User: How does this antibody Fv sit on its target, a virion structural protein?

Target: MILRQLGSNQTELSLNNGNSIFFSYETPVAGFDAEDGFFKTETYYSKTTSRHINQYFKHVDENDINVVPDEYIVALVNHDVK

Starting design: VH: QVQLQESGPGLVKPSETLSLTCTVSGFTDGFYLYHWVRQAPGKGLEWLGVIFVGEVTFYNTPFTSRLTISVDTSKNQFSLKLSSVTAADTAVYYCARSRLSHFAHWGQGTLVTVSS VL: EIVLTQSPDFQSVTPKEKVTITCRASQSIGNRLHWYQQKPDQSPKLLIKHASTLESGIPSRFSGSGSGTDFTLTINSLEAEDAATYYCQQSYRVKSTFGQGTKLEIK

Folding the sequences together gives this model.
């Protein structure tokens, strides 16, 4: 797995299965699923977190991003990071 | 190759609980979502709900008071319980597997008739 | 809730003709729209994923297009075996929904 600092309080975890998880501060809020594409949280956290998510997806068409509940992202992280 | 197979009683009396199990052969430790979908005779497909790892569930809104989906990972099974059934619950019930999006793998379906 | 409305509900066509089936979403769903074929007494079978990607093993006469709210399934040069009901499905939200179905009959 590869951990990359993308900016202040903006971290991407790249996993061997091709998935990526994006963190705003310590919260997993977005990512890429190797089979099903990009995803982001449906939850509003803060203006700063929204800016981090928008920056993460600045070259991605918003219509190509799945909107998912936080429970999905947490479950994916817990499954992939073991 | 994953295979899904529904099982359970084909006849259920009104007001009782419909109970079905889906057995997943070729189960892996991959991250997957497991769905129940039904189809009343001559009608379209109706999504009922989903369960995934960590036993998180989401239900179609009309069913939230009557529907329970559960999983037994030790048996590679997930289950459907629908309480207080009526004739309107007569349908073919399918289990299906997905990742984040489309349903690539379906069981063959089992007809459940709600009748006295 | 995201409602998917298919058109037409039913169509009868001659073999080798081109058929177009549409699916309209009640809100933008990006490319998170998938197409299924269901023959009598069978389970649904995935044809097209993510609006336009052909599933492995599906004949190339099937194609999909669209994004946002308007989506199209095209069957080029129909064959008798294509007589079936076709459904669209959205996965934009975890609470998935299906279109009402389009029954295709071959003459």
């Amino acid at each position: 797995m590869i951990l990359r600092q993308l900016g202040s309080n903006q971290t991407e975890l790249s996993l061997n299965n091709g998935n990526s998880i994006f963190f705003s501060y310590e919260t997993p809020v977005a990512g890429f699923d190797a089979e099903d594409g990009f995803f982001k949280t449906e939850t509003y956290y803060s203006k700063t977190t929204s800016r981090h998510i928008n920056q993460y997806f600045k070259h991605v068409d918003e219509n190509d991003i799945n909107v998912v509940p936080d429970e999905y992202i947490v479950a994916l992280v817990n499954h992939d990071v073991k | 190759q994953v295979q899904l197979q529904e099982s359970g009683p084909g006849l259920v009396k009104p007001s009782e609980t419909l109970s079905l199990t889906c057995t997943v052969s070729g189960f892996t430790d991959g991250f997957y979502l497991y769905h129940w979908v039904r189809q009343a005779p001559g009608k379209g497909l109706e999504w009922l709900g989903v369960i995934f790892v960590g036993e998180v569930t989401f239900y179609n809104t009309p069913f939230t008071s009557r529907l329970t989906i559960s999983v037994d990972t030790s048996k590679n099974q997930f289950s459907l319980k629908l309480s207080s059934v009526t004739a309107a619950d007569t349908a073919v019930y399918y289990c299906a597997r997905s990742r984040l999006s489309h349903f690539a793998h379906w069981g063959q379906g089992t007809l459940v008739t709600v009748s006295s | 809730e995201i409602v998917l409305t298919q058109s037409p509900d039913f169509q009868s066509v001659t073999p080798k003709e081109k058929v177009t089936i549409t699916c309209r979403a009640s809100q933008s769903i990006g490319n998170r729209l998938h197409w299924y074929q269901q023959k009598p007494d069978q389970s649904p079978k995935l044809l097209i994923k993510h609006a336009s990607t052909l599933e492995s093993g599906i004949p190339s006469r099937f194609s999909g297009s669209g994004s946002g709210t308007d989506f199209t399934l095209t069957i080029n040069s129909l064959e008798a075996e294509d007589a079936a009901t076709y459904y669209c499905q959205q996965s934009y939200r975890v609470k998935s929904t299906f279109g009402q179905g389009t029954k295709l009959e071959i003459k």

Model: The heavy chain lays aromatic rings against the target helix from Glu71 to His79, while CDR-H3 meets the target's acidic Asp33, Glu35 and Asp36. The light chain mainly follows the target from Asn63 to Pro69. Numbering is sequential along each chain. All structures and binding outcomes here are computed, not measured.

User: Heavy-chain Leu100 in CDR-H3 touches target Asp36, Asn66 and Tyr72. What does Leu100Val do?

Model: Predicted binding is about the same. Valine keeps those contacts and the backbone hydrogen bond to Asp36, so a smaller hydrophobic residue seems sufficient. Leucine stays.

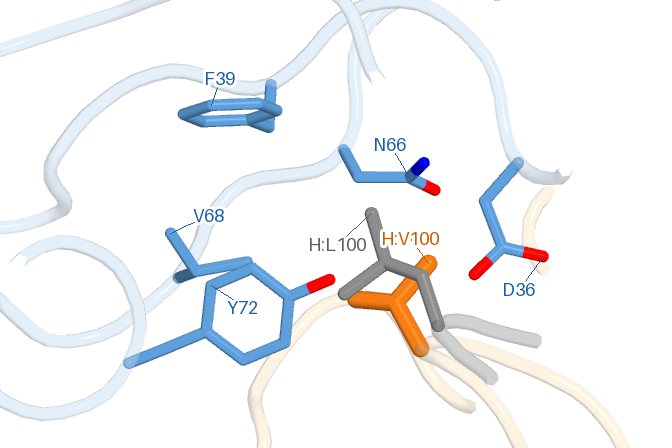
Heavy-chain Leu100Val, with the old side chain gray, the new one orange, and target residues including Asp36, Asn66 and Tyr72 blue. Dashes in these pictures mark polar contacts in a single prediction; only those that persist from model to model count as bonds in the text.

User: Light-chain Arg32 in CDR-L1 hydrogen-bonds to target Asn66 and the backbones of Asp36 and Asp64. What about Arg32Tyr?

Model: The swap is predicted to weaken binding. Tyrosine bonds to the target backbone at Phe38 and Asp64 and lies along Asp64 to Asn66, but loses the bonds to Asp36 and Asn66. A rigid ring may suit this polar spot poorly.

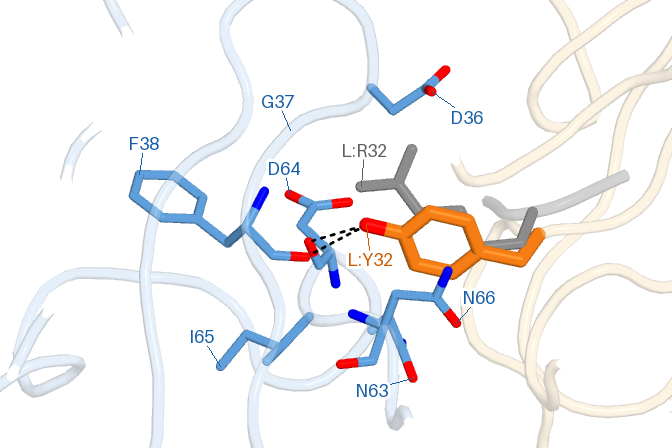
Light-chain Arg32Tyr beside target Phe38, Asp64 and Asn66.

User: What if heavy-chain Asp29His and Leu100Asn come together? The aspartate's backbone bonds to target His79, and the leucine touches Asp36, Asn66 and Tyr72.

Model: Weaker binding is predicted. His29 has no stable contact, while Asn100 adds hydrogen bonds to target Asn66 and Tyr72. Losing the His79 bond or burying a polar amide could be responsible.

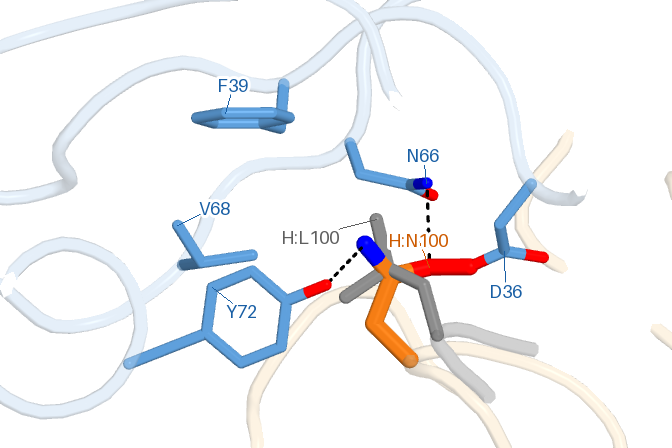
Heavy-chain Leu100Asn among target Asp36, Asn66 and Tyr72.

User: And heavy-chain Leu100Ile, among those same neighbours?

Model: It leaves predicted binding essentially unchanged and is not kept. Isoleucine retains leucine's contacts and also reaches target Phe39, suggesting that the site accepts several aliphatic shapes.

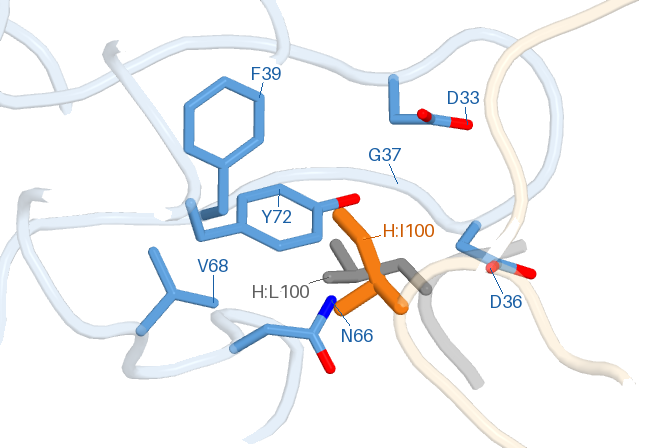
Heavy-chain Leu100Ile among target Asp36, Phe39, Asn66 and Tyr72.

User: Light-chain Asn31 in CDR-L1 pairs backbone to backbone with target Asn63. How does Asn31Arg fare?

Model: It is predicted to strengthen binding, and this variant becomes the current lead. Arginine keeps the backbone bond, rests against Asn63 and forms salt bridges with target Asp61 and Asp64. Its long, positive side chain probably complements this acidic loop.

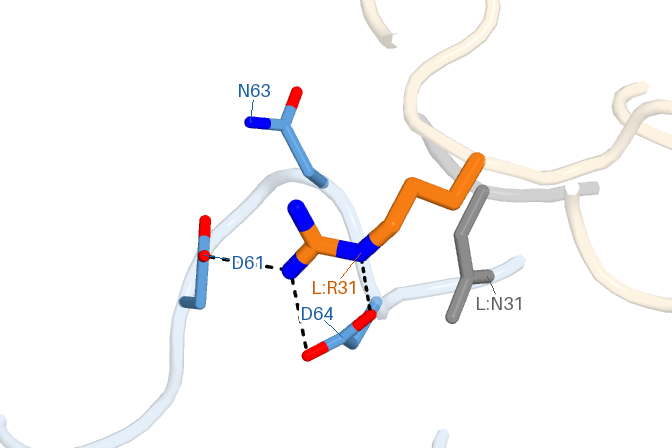
Light-chain Asn31Arg with target Asp61, Asn63 and Asp64.

User: Heavy-chain Phe52 in CDR-H2 lies against target Glu71, Tyr72 and Ala75. What happens with Phe52Lys?

Model: Binding is predicted to weaken sharply. The complex cannot be placed reliably, so the new contacts are unknown. The helix probably needs a broad nonpolar partner here, despite the nearby glutamate.

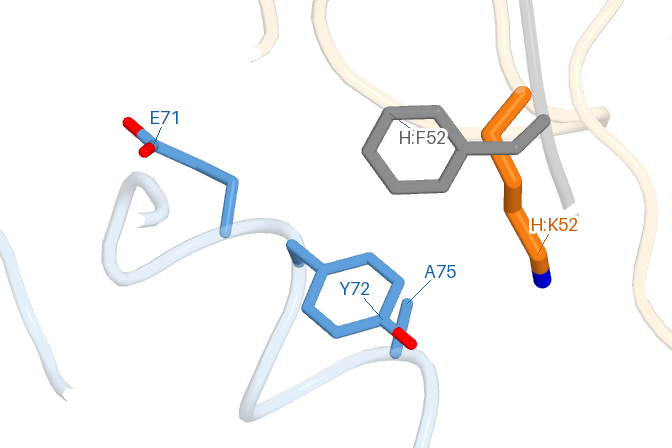
Heavy-chain Phe52Lys by target Glu71, Tyr72 and Ala75.

User: Heavy-chain Arg99 forms a salt bridge with target Asp33 and touches Glu35, while heavy-chain Ser101 hydrogen-bonds to Asp36. What about Arg99Asn with Ser101Lys?

Model: The pair is predicted to weaken binding greatly, and no dependable binding geometry emerges. Removing the salt bridge or crowding Asp36 might explain it, but the effects cannot be separated.

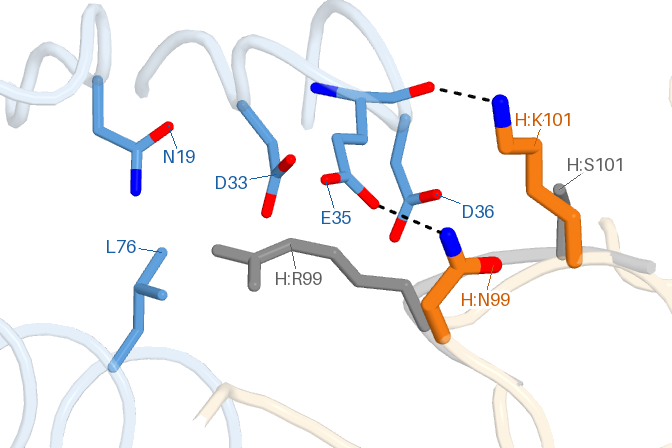
Heavy-chain Arg99Asn and Ser101Lys near target Asp33, Glu35 and Asp36.

User: Heavy-chain Leu33 in CDR-H1 rests on target Tyr72. What does Leu33Ser do?

Model: Much weaker binding is expected. Serine makes no lasting contact, and heavy-chain Phe52 loses touch with target Glu71. Leucine's bulk may both cover the tyrosine and support neighbouring packing.

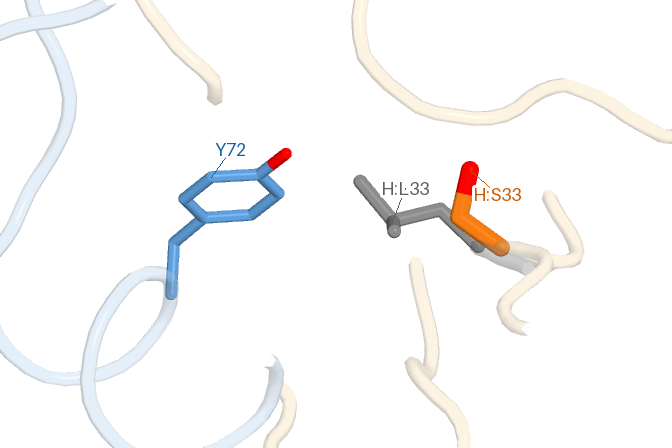
Heavy-chain Leu33Ser next to target Tyr72.

User: Light-chain Gly30 only grazes target Asn63. And Gly30Leu?

Model: That is predicted to weaken binding. Leucine settles against Asn63, but hydrogen bonds from light-chain Arg31 to Asn63 and from heavy-chain Ser101 to target Asp36 disappear. Although CDR-H3 gains other contacts, the added bulk may shift the fit unfavorably.

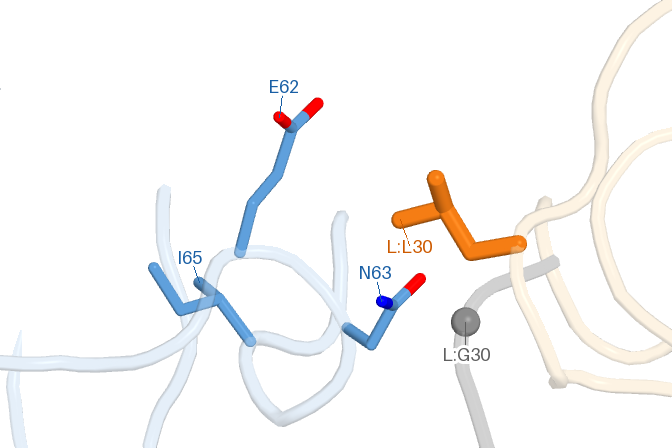
Light-chain Gly30Leu near target Glu62, Asn63 and Ile65.

User: In the current lead, light-chain Arg32 touches target Asp64 and hydrogen-bonds to Asn66. What about Arg32Gln?

Model: This swap is predicted to strengthen binding greatly, and it joins Asn31Arg in the current lead. Glutamine bonds to the backbone of target Asn63 and lies against Asn66. A compact, flexible amide may fit better than arginine or tyrosine, though the contacts hardly explain so large a gain.

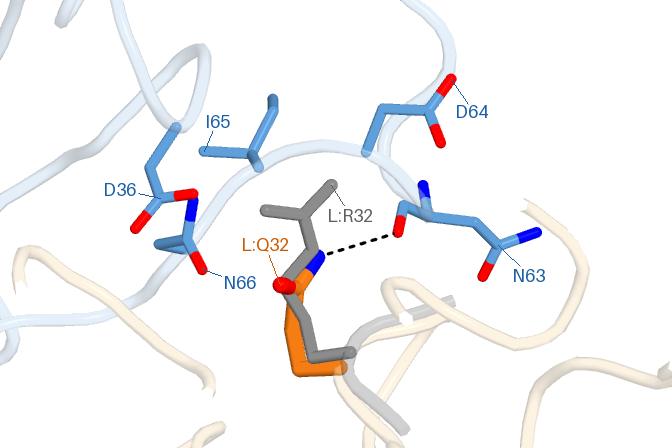
Light-chain Arg32Gln with target Asn63, Asp64 and Asn66.

User: Heavy-chain Val53 in CDR-H2 just brushes target Ala75. What does Val53Gly do?

Model: Predicted binding hardly moves, and valine stays. Glycine also only skims Ala75, so this side chain probably contributes little.

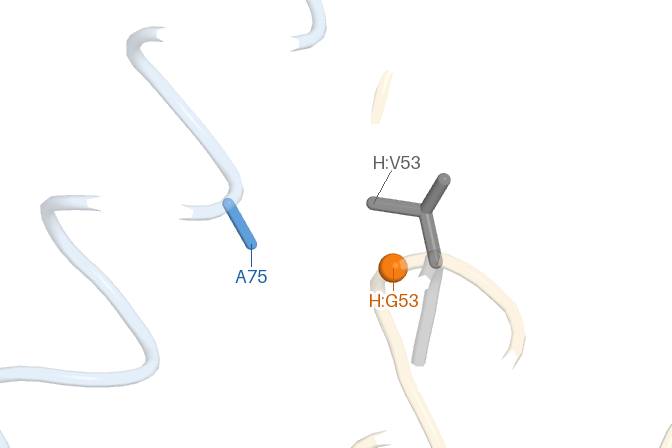
Heavy-chain Val53Gly beside target Ala75.

User: How about light-chain Gly30Arg with Tyr92Leu? The glycine grazes target Asn63, and the CDR-L3 tyrosine covers target Val67.

Model: Together they are predicted to weaken binding substantially. Arg30 gains a salt bridge to target Glu62 but sits near the positive Lys40, while Leu92 scarcely reaches Val67. Light-chain Gln32 also loses its bond to Asn63. Repulsion, loop distortion or lost packing could each contribute.

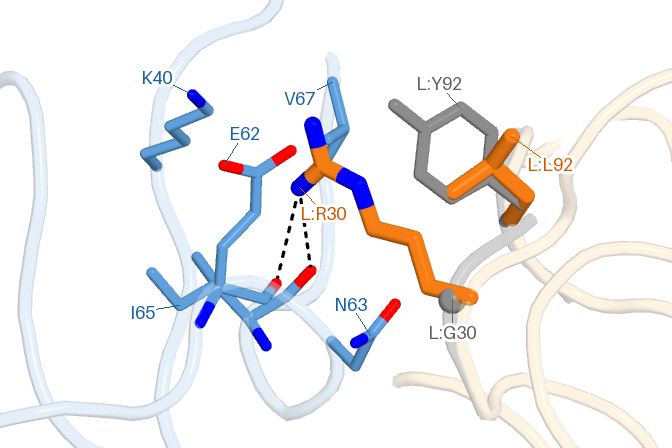
Light-chain Gly30Arg and Tyr92Leu near target Lys40, Glu62 and Val67.

User: What about heavy-chain Leu100Ile with light-chain Arg31Ser? The leucine now touches target Asp33, Asp36, Phe39, Asn66 and Tyr72, and the arginine pairs with Asp61 and Asp64.

Model: Predicted binding weakens markedly. Isoleucine keeps leucine's contacts, whereas serine holds on to target Asn63 but loses the salt bridges. Since Leu100Ile alone was neutral in an earlier background, the missing arginine is the likelier cause.

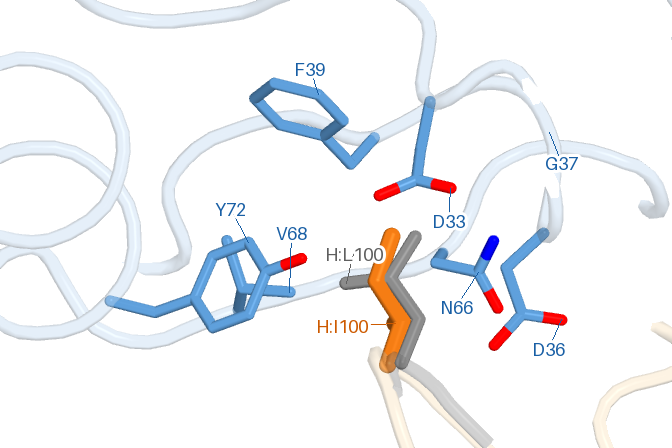
Heavy-chain Leu100Ile among target Asp33, Asp36, Phe39 and Tyr72.

User: Heavy-chain Arg99 pairs with target Asp33 and leans on Glu35. What happens with Arg99Tyr?

Model: It is predicted to weaken binding severely. Tyrosine touches target Glu35 and Asp36 but cannot form the salt bridge, which suggests that this acidic patch needs a positive partner.

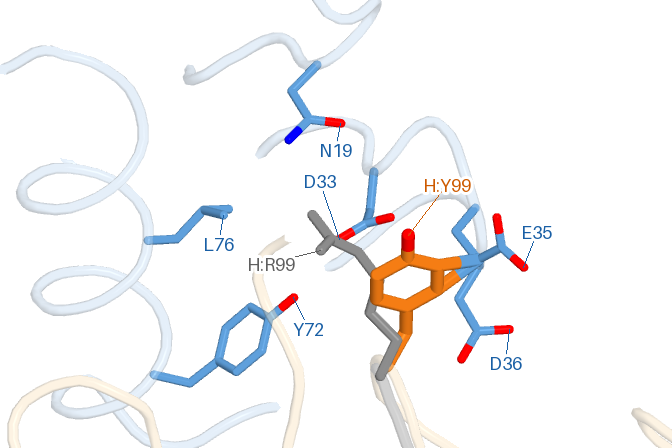
Heavy-chain Arg99Tyr by target Asp33, Glu35 and Asp36.

User: Heavy-chain Tyr32 skims target Glu35, and heavy-chain Leu33 rests on Tyr72. And Tyr32Gly with Leu33Tyr?

Model: The prediction is far weaker binding. Tyr33 still meets Tyr72, but Gly32 has no stable contact. Heavy-chain Asp29 gains contact with target His79, while heavy-chain Phe58 loses Glu71. CDR-H1 may be reshaped, though neither swap can be singled out.

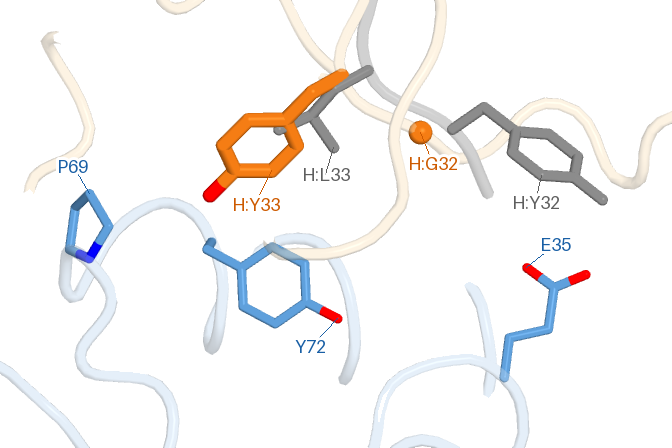
Heavy-chain Tyr32Gly and Leu33Tyr near target Glu35, Pro69 and Tyr72.

User: Heavy-chain Val56 touches target Glu71, while light-chain Lys95 has no persistent target contact. What do Val56Ile and Lys95Pro do together?

Model: They are predicted to strengthen binding, and both enter the current lead. Neither new residue steadily touches the target. Elsewhere, heavy-chain Gly30, Val53 and Phe58 gain contacts with target His79, Ala75 and Tyr72 respectively, while heavy-chain Phe31 and Leu100 leave Tyr72. Proline might stiffen CDR-L3, but the contacts do not settle the cause or which swap matters.

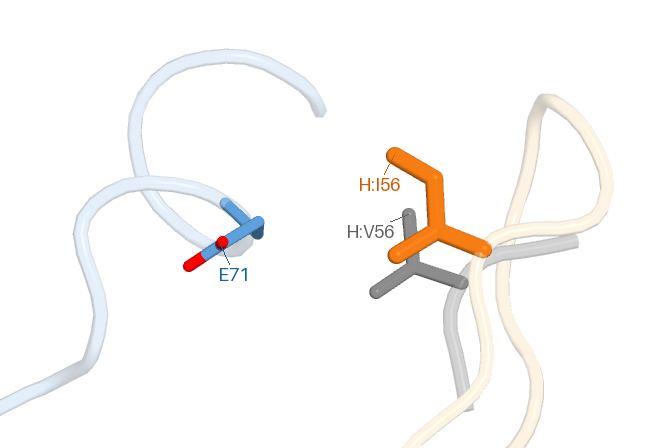
Heavy-chain Val56Ile beside target Glu71.

User: Which design comes out best overall?

Model: The one carrying heavy-chain Val56Ile and light-chain Asn31Arg, Arg32Gln and Lys95Pro. It is predicted to bind far more strongly than the start, with a confidently modelled interface.

Final design: VH: QVQLQESGPGLVKPSETLSLTCTVSGFTDGFYLYHWVRQAPGKGLEWLGVIFVGEITFYNTPFTSRLTISVDTSKNQFSLKLSSVTAADTAVYYCARSRLSHFAHWGQGTLVTVSS VL: EIVLTQSPDFQSVTPKEKVTITCRASQSIGRQLHWYQQKPDQSPKLLIKHASTLESGIPSRFSGSGSGTDFTLTINSLEAEDAATYYCQQSYRVPSTFGQGTKLEIK

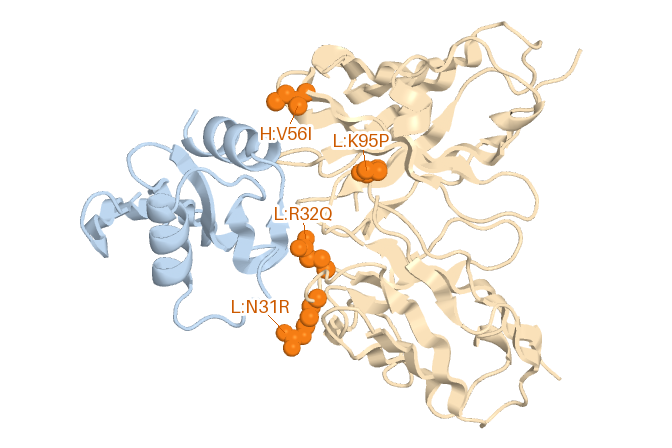
The whole final complex, with the target pale blue, the binder pale orange and side chains that differ from the start as orange spheres.

User: So what does this target want from a binder?

Model: The predictions favor arginine facing its acidic patches: heavy-chain 99 at target Asp33 and Glu35, and light-chain 31 at Asp61 and Asp64. At light-chain 32 they prefer glutamine to arginine or tyrosine. Along the target helix, they favor nonpolar bulk at heavy-chain Leu33 and Phe52. Heavy-chain 100 accepts leucine, valine or isoleucine, and heavy-chain Ile56 and light-chain Pro95 are supported only as a pair.

They disfavor removing those salt bridges, putting lysine at heavy-chain 52 or serine at heavy-chain 33, and adding bulk at light-chain Gly30.